# Nanobody substitutions against a Prolixibacteraceae metal-sulfur cluster biosynthetic enzyme

Target enzyme: MYNPEMSAMWAYNGTRRITKPEKDQIKMRDINKIKEQISKVMHPAIDCSLVDLGMVQDIELYTDEVLILTFVFPFPNIPIADKLISSVENVVKSQGLEMQYIVRVMKAEEKKNFLKMEKAAWKGGTASCSC

Starting nanobody, numbered sequentially: DVQLQESGGGSVQAGGSLTLSCTASGLISSIPLMGWYRQAPGKERELIATIAISGSTFYKDSVQGRFIITRDNTGDNTKSTVTLQMNRLKPEDTAVYYCNTYDNSTRTHTWGQGTRVTVSS

Computed backbone of the complex, before any changes:
């Protein structure tokens, strides 16, 4: 004998917490749609998206409520970090998710590619970066 | 490799409080997401709280307002300590609580050994 009402209560308690109006959130589990929206977030001074610059990477649904990603900056403590983070977070929140993130500094090859794109797409320069 | 040292836990009456602590060391080139999961008997392990290096937090609805997660790093970020203050505990909070780090670039979890929390009615 096993399946006492207490075991069913534990399952129900967890399930009931998760089953509040999920209709509004089902579309938020399509990671490709979310990645597409994040890929449209542009750098304020470079005519290129943060994703194409390599400044936002590793976008994933951590849970059905939380998206996690990595900000990758060319050097520590960049002056516009808060602005960049907020611009991505606004998009994530518009999809009905909370954002968690980690931060790291670009590796040498990543920084080399970033600087090449920055030079090509600096504000007032050539056409948009199309990566 | 990342090493986790957990402390805290134990038994308490409903309505009581407990504090869990977890220190991650060996943090080299990344600053992982840290948090707490729990696993009640016969249930799957569930995420209950996370905290980013910035101090930004997430809480599962079932613990929101009762649990407080905080994080303190060494100046060189090679160690990070996360504390979970658990207030107004209920019998349904009875579980083994696991400290966790998560590096989403490698999709790698590191788990603590687990700390038993028992809340009696």
């Amino acid at each position: 004998m096993y399946n006492p009402e207490m075991s069913a209560m534990w399952a129900y308690n967890g399930t009931r917490r998760i089953t509040k109006p999920e209709k509004d959130q089902i579309k938020m589990r399509d990671i490709n749609k979310i990645k597409e929206q994040i890929s449209k977030v542009m750098h304020p001074a470079i005519d290129c998206s943060l994703v194409d610059l390599g400044m936002v990477q590793d976008i994933e649904l951590y849970t059905d409520e939380v998206l996690i990603l990595t900000f990758v900056f060319p050097f520590p403590n960049i002056p516009i970090a808060d602005k960049l983070i907020s611009s991505v977070e606004n998009v994530v929140k518009s999809q009905g998710l909370e954002m968690q993130y980690i931060v790291r500094v670009m590796k040498a090859e990543e920084k080399k590619n970033f600087l090449k794109m920055e030079k090509a797409a600096w504000k007032g320069g050539t056409a948009s970066c199309s990566c | 490799d990342v090493q986790l040292q957990e402390s805290g836990g134990g038994s308490v009456q409903a309505g009581g409080s407990l504090t869990l602590s977890c220190t991650a060391s060996g943090l080299i080139s990344s600053i992982p997401l840290m948090g707490w999961y729990r696993q009640a008997p016969g249930k799957e392990r569930e995420l209950i709280a996370t905290i980013a290096i910035s101090g930004s937090t997430f809480y599962k609805d079932s613990v929101q307002g009762r649990f407080i997660i905080t994080r303190d790093n060494t100046g060189d970020n090679t160690k990070s300590t996360v504390t979970l203050q658990m207030n107004r505990l209920k019998p349904e909070d009875t579980a083994v609580y696991y400290c966790n780090t998560y590096d989403n670039s490698t999709r790698t979890h590191t788990w603590g050994q687990g700390t038993r929390v028992t809340v009696s009615s």

All structures and binding outcomes here are predicted by computation, and none has been measured.

## Y102G

What happens when the binder's CDR3 tyrosine becomes glycine? The mutant comes out far behind the starting design in the prediction. Y102 hydrogen-bonds to the target's E60 and lies against E60, Y62 and I68. With glycine, no reliable complex emerges, which suggests that the ring is an anchor.

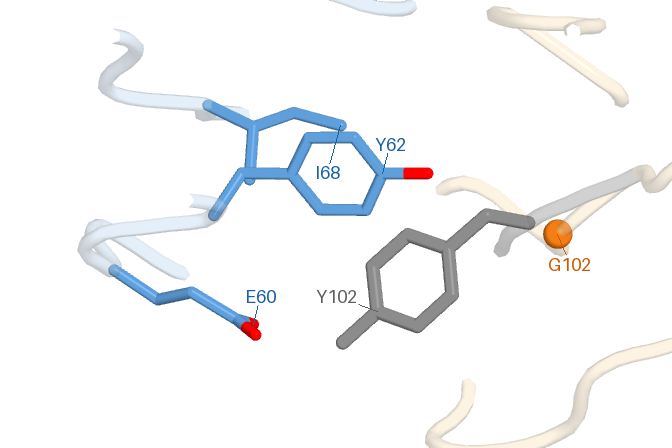
Y102G overlaid on the earlier pose near target E60, Y62 and I68, with the old side chain gray, the new residue orange and target residues blue. In every panel, a dashed line is a polar contact in that particular model; the discussion ignores those that don't recur across predictions.

## S54N

How does asparagine fare at CDR2 position 54? The calculation strongly favors it, and this mutant becomes the incumbent. Serine only grazes the target's Y101, whereas the longer amide rests against it and hydrogen-bonds to its backbone. The binder also shifts, bringing its I53 against target I102 and L47 against target T63, while Y102 loses its bond to target E60. Both the new backbone bond and the reseating may contribute.

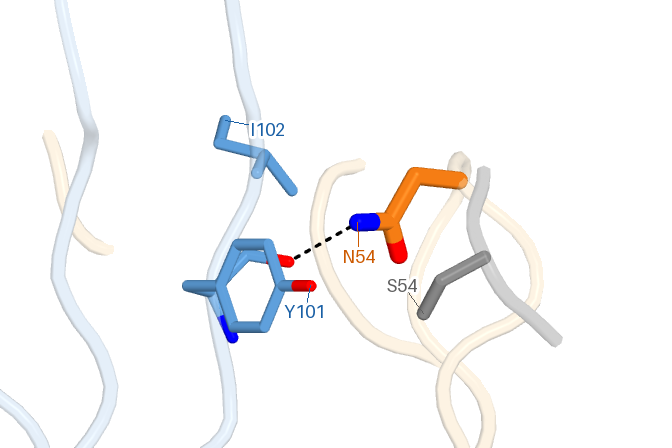
S54N beside target Y101 and I102.

## F58W

Does a larger ring suit binder position 58? Tryptophan is disfavored by the calculation. Like phenylalanine, it contacts the target's V66 and E98, but the pose moves, and framework residues Y37 and L47 lose their packing on target Y62 and T63. The extra bulk seems to unsettle the fit.

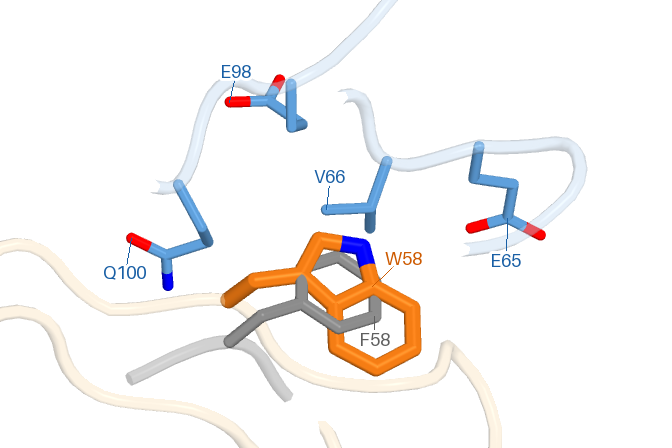
F58W with target E65, V66, E98 and Q100.

## H109M

Can methionine stand in for this CDR3 histidine? In the prediction it falls far behind the incumbent. H109 sits against the target's Y62, which the flexible methionine hardly reaches. The binder shifts, and its N54 loses the bond to target Y101's backbone. A compact ring may help hold the pose.

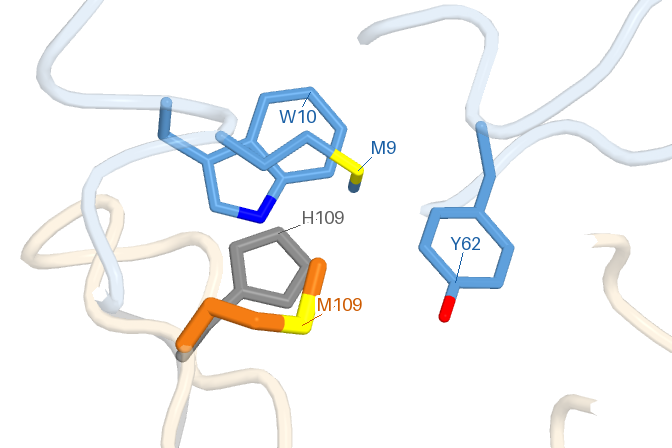
H109M near target M9, W10 and Y62, with the old binder overlaid on the new pose.

## T57S

What does removing a methyl group in CDR2 do? The mutant comes out behind in the prediction. Both threonine and serine merely brush the target's Q100, so direct contact does not explain the result. Elsewhere, binder P32 and I53 lose their packing on target I102, perhaps because the branched threonine helps shape CDR2.

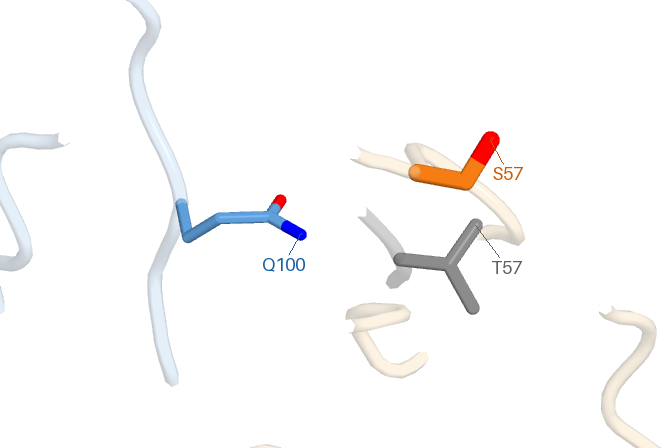
T57S next to target Q100.

## S56Q

How does glutamine compare with serine at binder position 56? It is strongly disfavored by the calculation. Serine hydrogen-bonds to the target's Q100 through both side chain and backbone. Glutamine keeps the backbone bond, hydrogen-bonds to target E89 and leans on Y101. However, the pose shifts, packing at target Y62, T63 and I102 is lost, and binder D61 approaches the similarly negative target E65. These costs apparently outweigh the local gains.

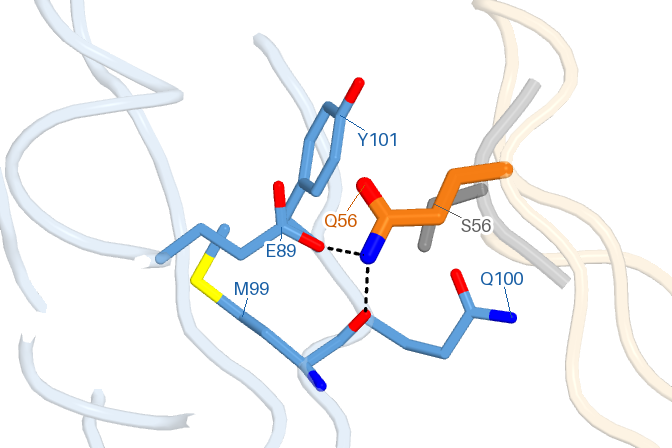
S56Q among target E89, M99, Q100 and Y101, with the old binder overlaid on the new pose.

## I53L

Does it matter where the side chain branches at CDR2 position 53? Leucine comes out ahead in the prediction and joins N54 in the incumbent. Isoleucine presses against the target's I102, while leucine scarcely meets it, and binder T50 loses a hydrogen bond to target Q100. The contacts do not explain this gain.

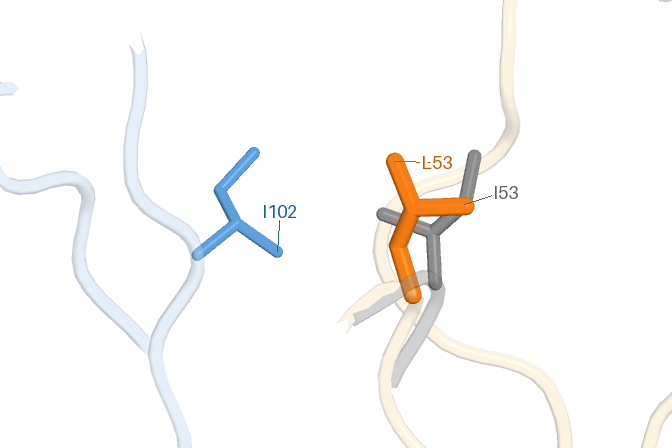
I53L beside target I102.

## F58Y

What does a hydroxyl add to the ring at binder position 58? The prediction puts this mutant about level with the incumbent, which stays. Tyrosine retains the contacts with target V66 and E98 and replaces packing on E65 with a hydrogen bond. An exposed bond like this may add little, since water competes for the same groups.

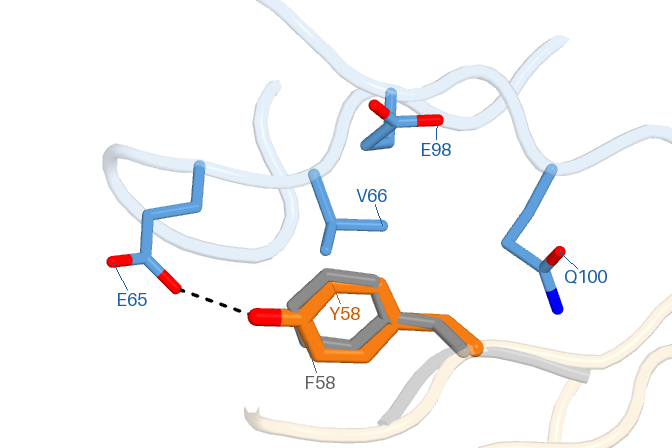
F58Y with target E65, V66, E98 and Q100.

## Y102H

Is a smaller ring enough at binder position 102? Histidine lands far behind in the prediction. It still meets the target's Y62 and I68 but loses tyrosine's contact with E60. Binder N104 also loses its packing on E60, and R107 its salt bridge there. Together with the glycine result, this suggests that tyrosine's full reach organizes CDR3 around that glutamate.

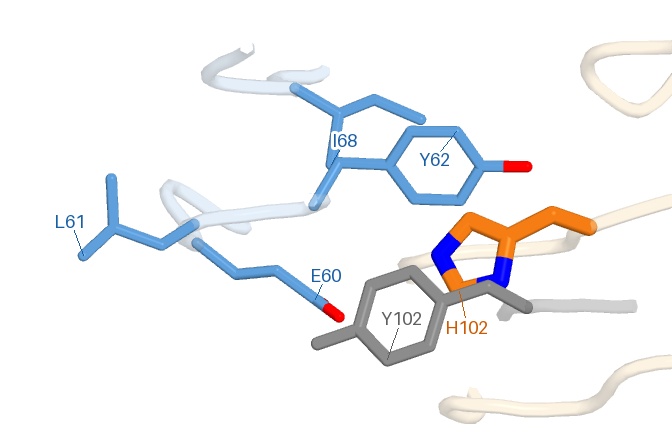
Y102H near target E60, L61, Y62 and I68.

## F58D

Can an acid replace the binder's F58? The calculation heavily disfavors aspartate and yields no dependable pose. Phenylalanine covers the target's V66 and touches E65 and E98. Aspartate probably removes that nonpolar cover while putting a negative charge near both glutamates.

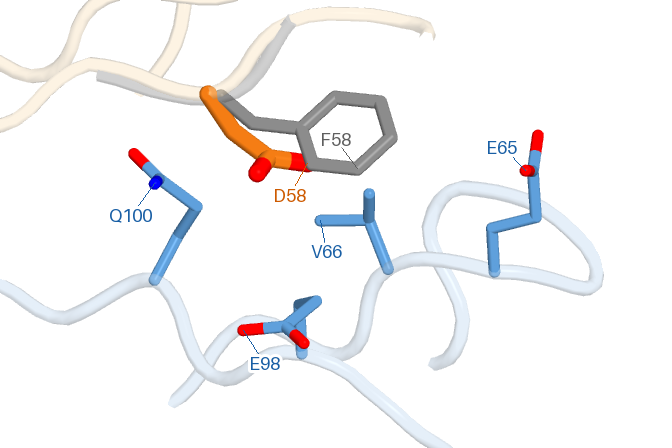
F58D overlaid on the earlier pose near target E65, V66, E98 and Q100.

## N104R

How does arginine fare at CDR3 position 104, close to acidic target residues? It comes out far behind in the prediction. Asparagine fits against the target's D58, E60 and I68, hydrogen-bonding to T70 and the D58 backbone. With arginine the complex cannot be placed with confidence. Its charge looks suitable, but it is probably too long to reproduce that fit.

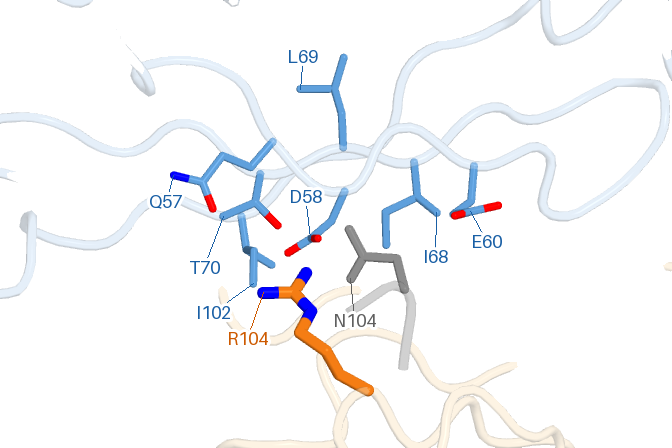
N104R overlaid on the earlier pose among target Q57, D58, E60, I68, L69, T70 and I102.

## H109W

Would a bigger aromatic side chain suit binder position 109? Tryptophan is strongly disfavored by the calculation. Where histidine rests on the target's Y62, the mutant gives no trustworthy binding arrangement. Since methionine also fares poorly, the site appears to need histidine's size or polarity as well as a flat face.

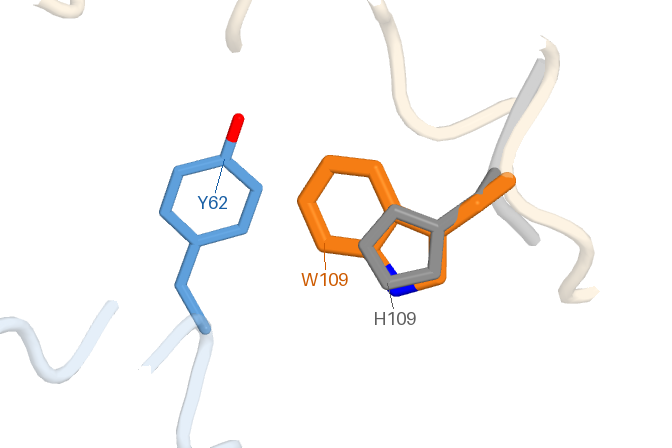
H109W overlaid on the earlier pose beside target Y62.

## L53Y

What follows when tyrosine replaces the binder's L53? The prediction leaves the mutant far behind. Leucine only skims the target's I102, while tyrosine settles against V103. The pose shifts, and binder P32, Y37 and L47 lose packing on target I102, Y62 and T63. The ring seems to gain its contact at the expense of the wider interface.

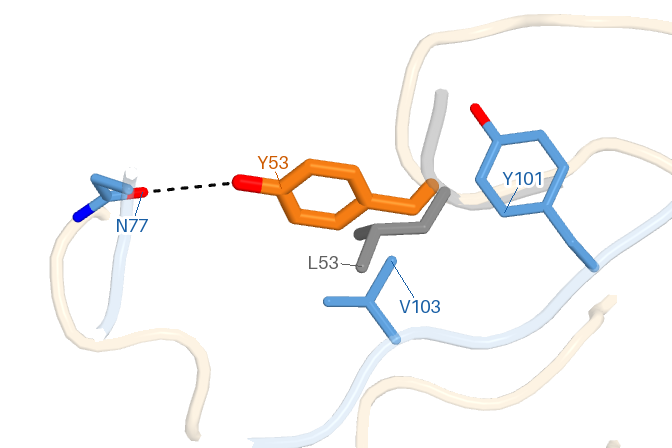
L53Y near target N77, Y101 and V103, with the old binder overlaid on the new pose.

## F58W with L53

How does tryptophan at binder position 58 do now that L53 is present? It is heavily disfavored by the calculation. It keeps phenylalanine's contacts with target E65, V66 and E98 and adds Q100. Yet the binder moves, giving up packing at target I102, Y62 and E60. In both backgrounds, the larger ring appears to disturb distant contacts.

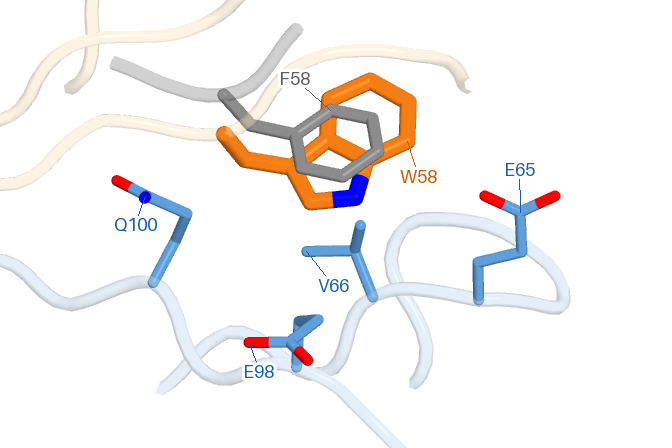
F58W with target E65, V66, E98 and Q100.

## S56R

What does a long, positive side chain do at binder position 56? Arginine comes out ahead in the prediction, and this mutant takes over as the incumbent. Serine hydrogen-bonds to the target's Q100. Arginine forms a salt bridge with target E89, bonds to the M99 backbone and lies along Q100 and Y101, while its own backbone bonds to Q100. Binder T50 also regains its bond to Q100. Glutamine reaches E89 too, so the advantage may lie in pairing charges without displacing the binder.

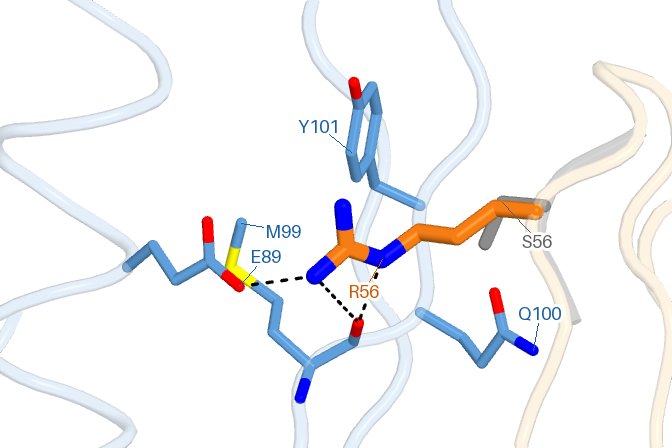
S56R among target E89, M99, Q100 and Y101.

## R56T

Can threonine do the work of the binder's R56? The calculation strongly disfavors it. Of arginine's contacts, only the backbone bond to target Q100 survives, and the pose shifts at the cost of packing on target I102, Y62 and T63. Losing the E89 salt bridge probably matters, though the similarly short serine holds the earlier pose, so threonine's branching may also interfere.

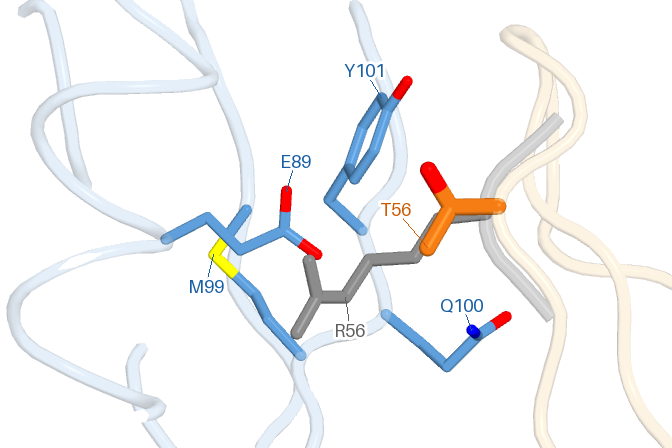
R56T near target E89, M99, Q100 and Y101, with the old binder overlaid on the new pose.

## What this target wants

The best design carries I53L, S54N and S56R. It has a confidently modelled interface and comes out far ahead of the start in the prediction.

Final nanobody: DVQLQESGGGSVQAGGSLTLSCTASGLISSIPLMGWYRQAPGKERELIATIALNGRTFYKDSVQGRFIITRDNTGDNTKSTVTLQMNRLKPEDTAVYYCNTYDNSTRTHTWGQGTRVTVSS

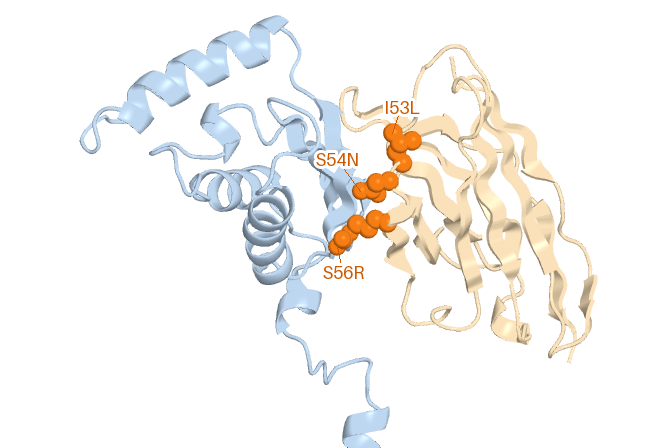
The final complex, with the target pale blue, the binder pale orange and the substituted side chains as orange spheres.

The modelled interface centers on the target's Y62, surrounded by binder L33, Y37, L47, T50, N100, Y102 and H109. Binder K60 and R107 pair with target E65 and E60 respectively. In CDR3, the predictions favor keeping tyrosine at 102, histidine at 109 and a short amide, asparagine, at 104.

In CDR2, they favor leucine at 53, asparagine at 54 to bond with target Y101's backbone, arginine at 56 to reach target E89, and threonine at 57. Position 58 suits phenylalanine or tyrosine over target V66.

They argue against shrinking Y102, placing an acid at 58, using glutamine or threonine at 56, and adding bulk at 53, 58, 104 or 109. Above all, the predictions favor substitutions that preserve the binder's packing on target Y62, T63 and I102, since a new local contact often fails to make up for a displaced pose.